Designing a minibinder against a halobacterial BsuPI domain

A methionine sits midway along an exposed strand of the target, offering a flexible, hydrophobic side chain and a backbone available for hydrogen bonding. The target is the intracellular proteinase inhibitor BsuPI domain-containing protein from Halobacteria, and the binder is a 94-residue minibinder. Every structure and binding outcome described here is a computational prediction, not a measurement.

Target sequence: MALEGRLDATVSSDAAGSDTVALAFTVRNEGSETETLRFSDACKAEFVVQEEGREVWRYTDGRMFAQMLSAEELDPDEETTYEAAWEEPQSGEFTVVAELQARETTCEARTELTV

Starting binder sequence: GLFLVYFKDEVVLGDIDENRNFLSSRPKDAKEMYELAKRIIEEFEERFGVKVNDDEEEYEKFLMFIEILREAEDVTIKEIEEKFKEFLKYLENQ

The predicted pose of the binder on its target:
Amino acid sequence: MALEGRLDATVSSDAAGSDTVALAFTVRNEGSETETLRFSDACKAEFVVQEEGREVWRYTDGRMFAQMLSAEELDPDEETTYEAAWEEPQSGEFTVVAELQARETTCEARTELTV
Amino acid sequence: GLFLVYFKDEVVLGDIDENRNFLSSRPKDAKEMYELAKRIIEEFEERFGVKVNDDEEEYEKFLMFIEILREAEDVTIKEIEEKFKEFLKYLENQ
């Protein structure tokens, strides 16, 4: 595949002691041709948090998305980043999976996270 | 006119005269999102004493709210509720 993904997960705390996990999914075109990423709605990336293979959080749960068609072009070596936040995460050790939601094009990344 | 429907395990809110969807939910949230959208429409209609699909002026006001949600691109249930309360306050101050 021409696309390569990277997922970064960072735990941060606010002044009140509430934790948030910031998620950044970066997709890079490692091929020699321009890739067109086409999206059917405002959800461009999905994020899932798993604990021992069980889904404990999903970005799209409890959200409505604007119905809009869009496209992004990635020239060779270009990259784009999609962000999300896991609010009030439970404590534990997790695997986070990010997946590009472009039509006919796939890209996935995983990372480990301790909260 | 405004429509709110279950379709293929999704909830869609949109404008039937434009054949245009504004917002949709994922299947696992469809029931909750349908009930939320229905409650919001009913509260709007109760507050202004008219069905949104029976009055062009009120229809346009409700579409302003839908466009606010659409411009945010994605919204949680909590965010929809908060934005609706703010929108009603905005209308009352007109």

The methionine is target M64, within a stretch running from G62 to Q67. Two binder segments make backbone hydrogen bonds to this stretch. In strand 3, binder F22 and S24 pair with target Q67 and F65. In and around strand 4, binder E73, V75 and I77 pair with target A66, M64 and G62. Binder L23, M33 and I80 gather around the methionine itself. Each variant is compared with the parent sequence, meaning the best design up to that point.

D29N is predicted to bind far more weakly than the starting design. Binder D29 lies in a loop, where it hydrogen bonds to the backbone of target G62 and rests against target D61, another negative residue. Asparagine removes the charge while keeping a similar shape, yet the variant cannot be placed reliably on the target, so there are no new contacts to explain the loss.

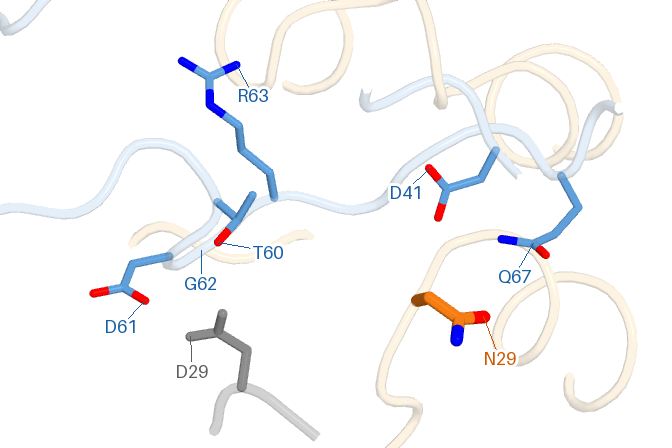
D29N laid onto the earlier design's pose near target D61, G62 and R63, with the old side chain gray, the new one orange and target residues blue. These views use one predicted model apiece and draw its polar contacts as dashes; the description keeps to bonds found in a majority of the models.

D29K scores above the starting design. The lysine lies against target G62, giving up the hydrogen bond but ending the close approach of like charges. Elsewhere, binder V11 now touches target M64, and binder R26 touches target T60. A positive charge plausibly suits the neighborhood of target D61; given the asparagine result, removing the negative charge cannot be the whole explanation. D29K enters the parent sequence.

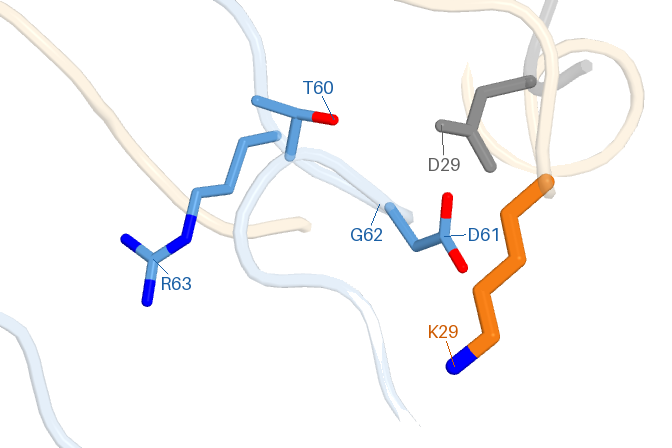
D29K with target T60, D61, G62 and R63.

E73G leaves predicted binding about the same. This binder loop residue holds target A66 through a hydrogen bond between backbones, which glycine also makes. The glutamate side chain therefore seems to add little, and the parent sequence stays as it is.

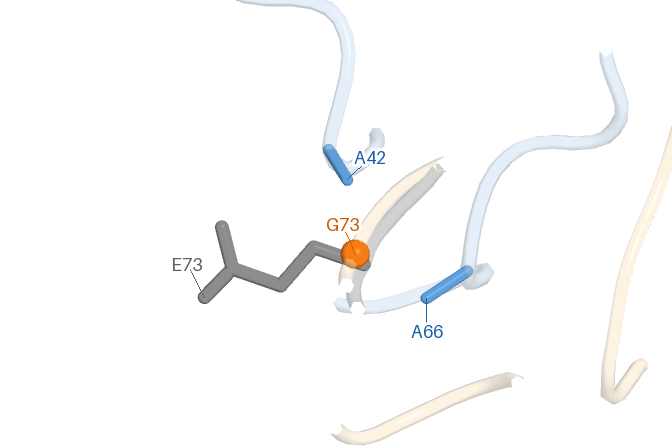
E73G with target A42 and A66.

V75L, in binder strand 4, is predicted to weaken binding. The backbone hydrogen bond to target M64 survives, but binder V11 and I80 both lose contact with that methionine. Valine branches close to the backbone and suits strands well, and the longer leucine may disturb how its neighbors fit around M64. Valine stays.

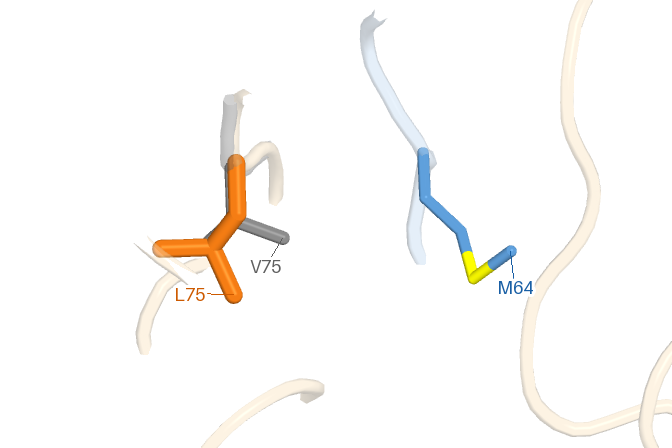
V75L beside target M64.

S24R is expected to be a far weaker binder. In strand 3, binder S24 pairs with the backbone of target F65 while also touching and hydrogen bonding to target Q67. Arginine keeps the pairing and still touches Q67, but exchanges the Q67 hydrogen bond for a salt bridge to target D41. Binder R26 gains contact with target C43, and at target M64 binder V75 gains a packing contact while I80 loses one. The additions apparently do not repay the losses, and the edit is dropped.

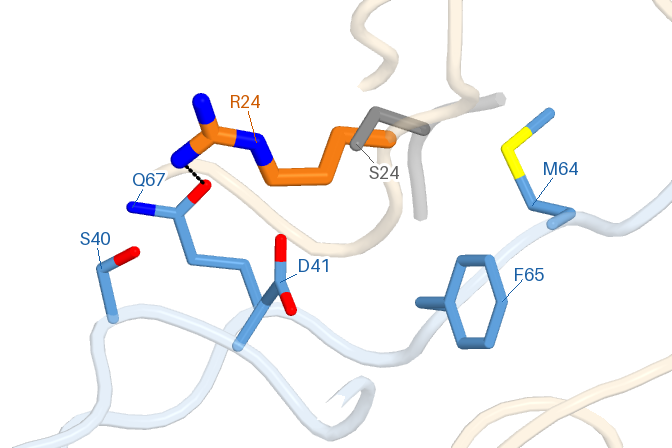
S24R with target D41, M64, F65 and Q67.

L23V scores far below the parent sequence. Binder L23, also in strand 3, lays its hydrophobic side chain across target M64 and A66. With valine, the prediction gives no dependable arrangement of the complex. The shorter side chain may fail to span that patch, although there are no reliable contacts to confirm this. Leucine is retained.

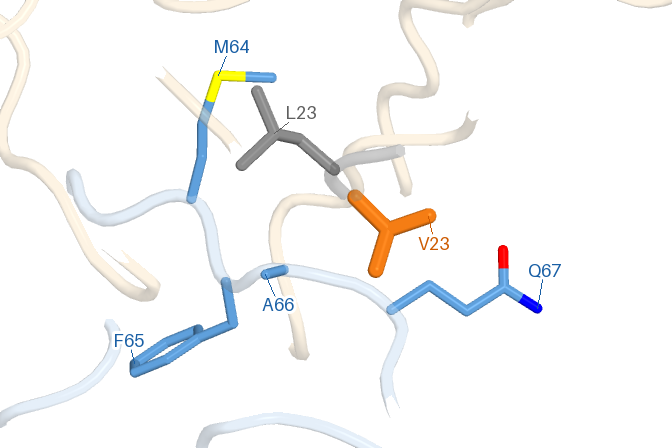
L23V with target M64, F65, A66 and Q67.

D74S is predicted to bind more tightly. In binder strand 4, the aspartate hydrogen bonds to target Y59, sits against target F65 and forms a salt bridge with target R63. Serine keeps the Y59 and F65 contacts and loses the salt bridge, so the contacts alone do not explain the gain. One possibility is that a small neutral hydroxyl costs less than a carboxylate to withdraw from water beside an aromatic ring. The parent sequence becomes D29K+D74S.

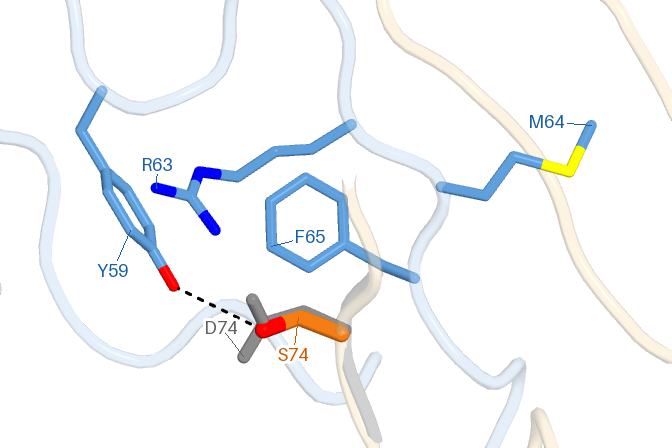
D74S with target Y59, R63, M64 and F65.

S24W is inferior by the score. Tryptophan preserves the backbone bond to target F65 and reaches target D41, but loses both the hydrogen bond and the close fit that serine has with target Q67. Binder R26 also parts from F65. The large ring seems a poor substitute for a compact polar group here, and it is not carried forward.

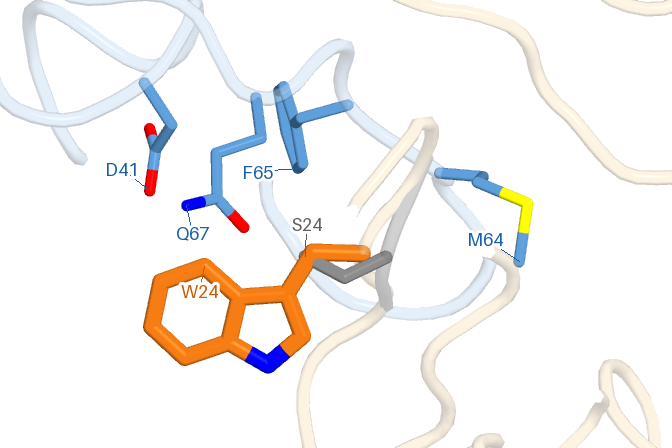
S24W with target D41, M64, F65 and Q67.

S24M is predicted to bind more weakly than the parent sequence. Methionine retains only the backbone pairing with target F65, leaving target Q67 unengaged by this position. Arginine, tryptophan and methionine differ widely in chemistry, but all are larger than serine and all lose its hydrogen bond to Q67. That shared loss suggests why serine, which stays, is preferred.

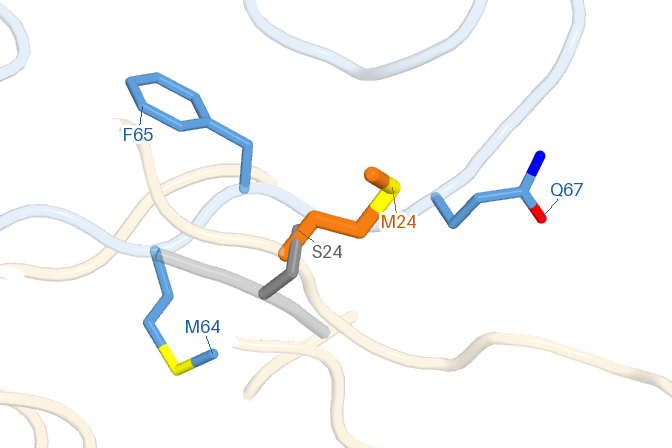
S24M with target M64, F65 and Q67.

L23Y is predicted to weaken binding greatly. Where leucine fits against target M64 and A66, tyrosine only grazes M64, F65 and Q67. The disturbance spreads: binder S24 no longer rests against target Q67, binder R70 leaves target A66, and binder S74 loses its hydrogen bond to target Y59. Binder E73 does gain a contact with target M68. The rigid, hydroxyl-bearing ring probably fits this hydrophobic patch too poorly to let its neighbors settle, and the edit is set aside.

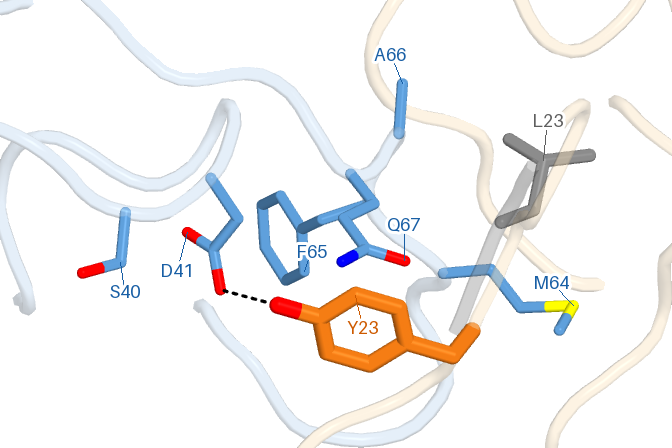
L23Y with target M64, F65, A66 and Q67, along with S40 and D41.

S25A scores about level with the parent sequence. Both serine and alanine at this strand 3 position make only glancing contact with target R63 and M64, so the hydroxyl appears to matter little in this background. Binder V11 loses its contact with M64 at no evident cost. Serine remains.

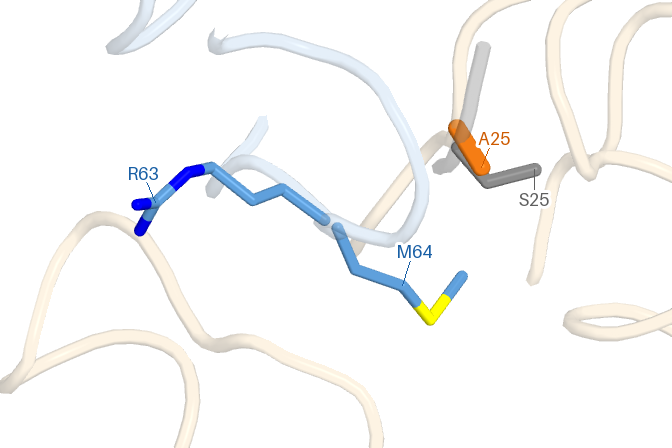
S25A beside target R63 and M64.

P27G is superior by the score. The binder's loop proline has no consistent contact with the target, and glycine merely brushes target D61. The more telling changes are nearby: binder S25 gains a hydrogen bond to the backbone of target R63, and the backbone of binder K28 gains one to D61. Meanwhile, binder V11 comes away from target M64, and binder R26 from target T60 and F65. Proline restricts the backbone whereas glycine frees it, so the loop may now adopt a shape better suited to hydrogen bonding. The parent sequence becomes P27G+D29K+D74S.

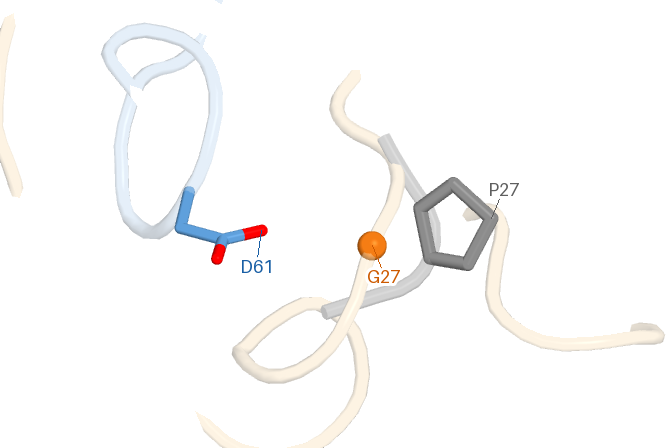
P27G near target D61.

L23M makes no appreciable difference to predicted binding. Methionine covers target M64 and A66 as leucine does and adds target F65, while binder V11 and I80 regain contact with M64. Set beside valine and tyrosine, this suggests that the position needs a nonpolar side chain with enough reach and an adaptable shape. The extra contacts bring no clear advantage, so leucine stays.

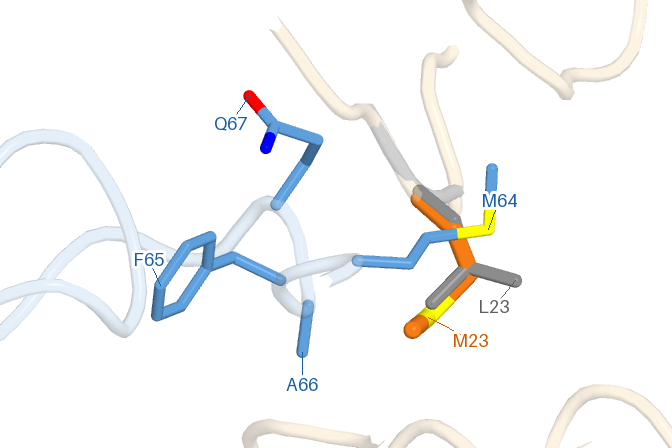
L23M with target M64, F65, A66 and Q67.

R70G is expected to be a weaker binder. From helix 2, binder R70 leans on target A66 and hydrogen bonds to the backbone of target Q67. Glycine keeps only a faint touch on A66. Arginine's long stem and polar tip can supply both packing and hydrogen bonding, and their loss probably accounts for the decline, though this edit cannot separate the two. Arginine is kept.

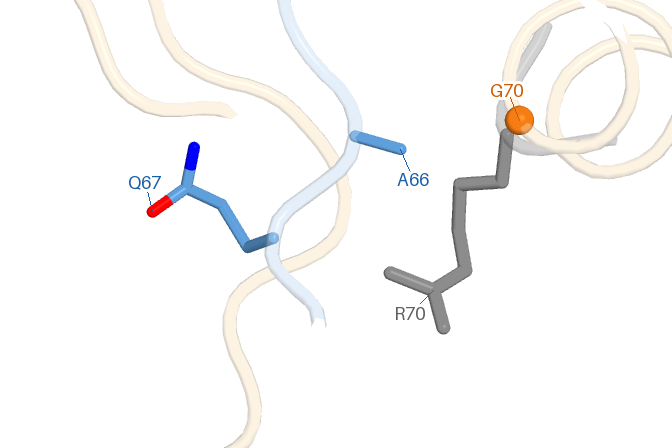
R70G with target A66 and Q67.

F22M is roughly equal to the parent sequence by the score. This strand 3 residue pairs with target Q67 through the backbone, and methionine does the same. The aromatic ring seems unnecessary for that interaction, but the edit offers no gain and is not adopted.

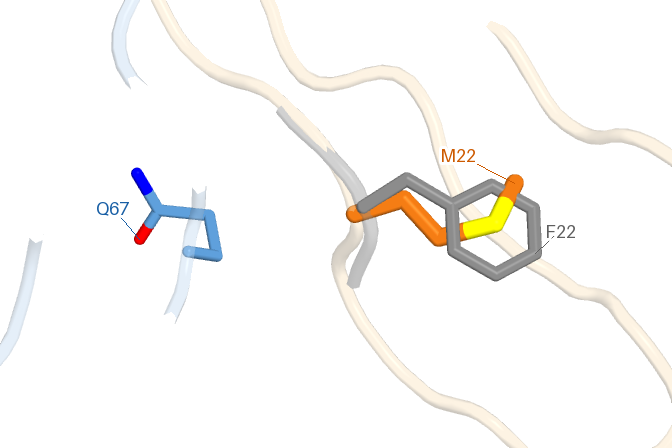
F22M beside target Q67.

N21S is predicted to bind about as tightly as the parent sequence. Binder N21, in strand 3, rests against target Q67, and the smaller serine preserves the contact. Nothing here appears to depend on the asparagine amide. The parent sequence is unchanged.

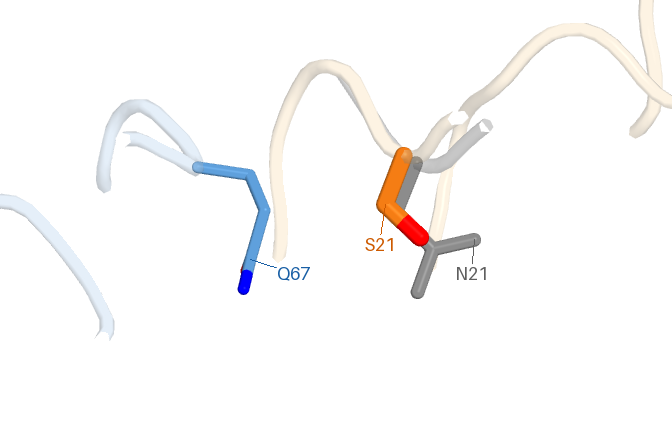
N21S beside target Q67.

With N21T, the score is essentially unchanged. Threonine touches target Q67 just as asparagine and serine do, so this position appears to accept several small polar side chains, including one branched near the backbone. Asparagine remains in place.

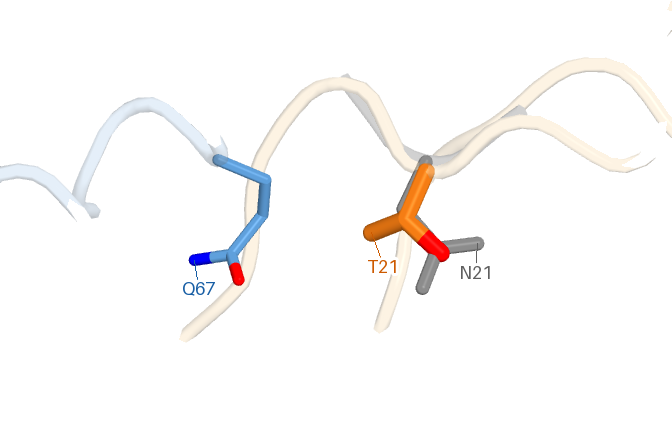
N21T beside target Q67.

V75R scores far below the parent sequence. The backbone bond to target M64 persists and binder E73 gains contact with target A42, but binder K28 loses a salt bridge that it makes with target E55 in the parent sequence. A long, charged side chain may shift the surrounding structure. Both leucine and arginine keep the local hydrogen bond while costing contacts elsewhere, which suggests that the compact valine helps position other parts of the interface. The edit is not kept.

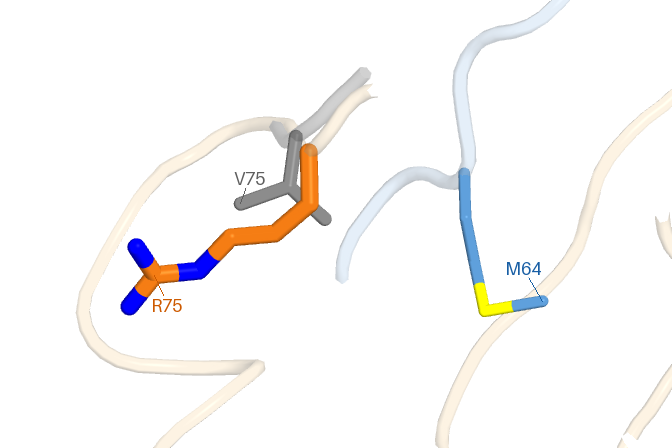
V75R beside target M64.

The best design overall is P27G+D29K+D74S. It is predicted to bind far more tightly than the starting design, and its interface is modelled with confidence.

Final binder sequence: GLFLVYFKDEVVLGDIDENRNFLSSRGKKAKEMYELAKRIIEEFEERFGVKVNDDEEEYEKFLMFIEILREAESVTIKEIEEKFKEFLKYLENQ

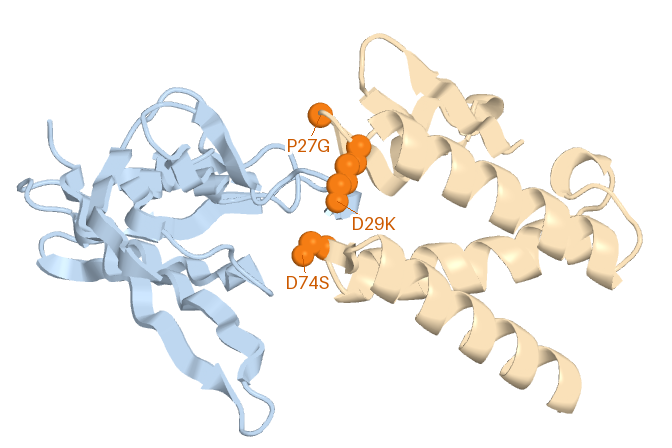
The whole final complex, with the target pale blue, the binder pale orange and the changes P27G+D29K+D74S shown as orange spheres.

Against this target, the predictions favor a binder that pairs its backbone with the stretch from G62 to Q67, using binder positions 22, 24, 73, 75 and 77. Some of these allow a different side chain, as with methionine at 22 and glycine at 73, and neighboring position 21 accepts small polar alternatives. Others are selective. Position 24 favors serine, with its hydrogen bond to target Q67, and position 75 favors valine. The larger replacements tried at either position are best avoided, even though they keep the backbone pairing.

Over target M64 and A66, the predictions favor leucine or methionine at binder position 23 and strongly disfavor valine and tyrosine. Arginine at binder position 70 is worth keeping for its reach to target A66 and Q67. Binder M33 and T76 also line the interface, though no variant tests them. Near target D61 and G62, the favored binder loop has glycine at 27 and lysine at 29, where asparagine should be avoided. Beside target F65, the predictions prefer a small neutral serine at binder position 74 to aspartate, even at the price of a salt bridge.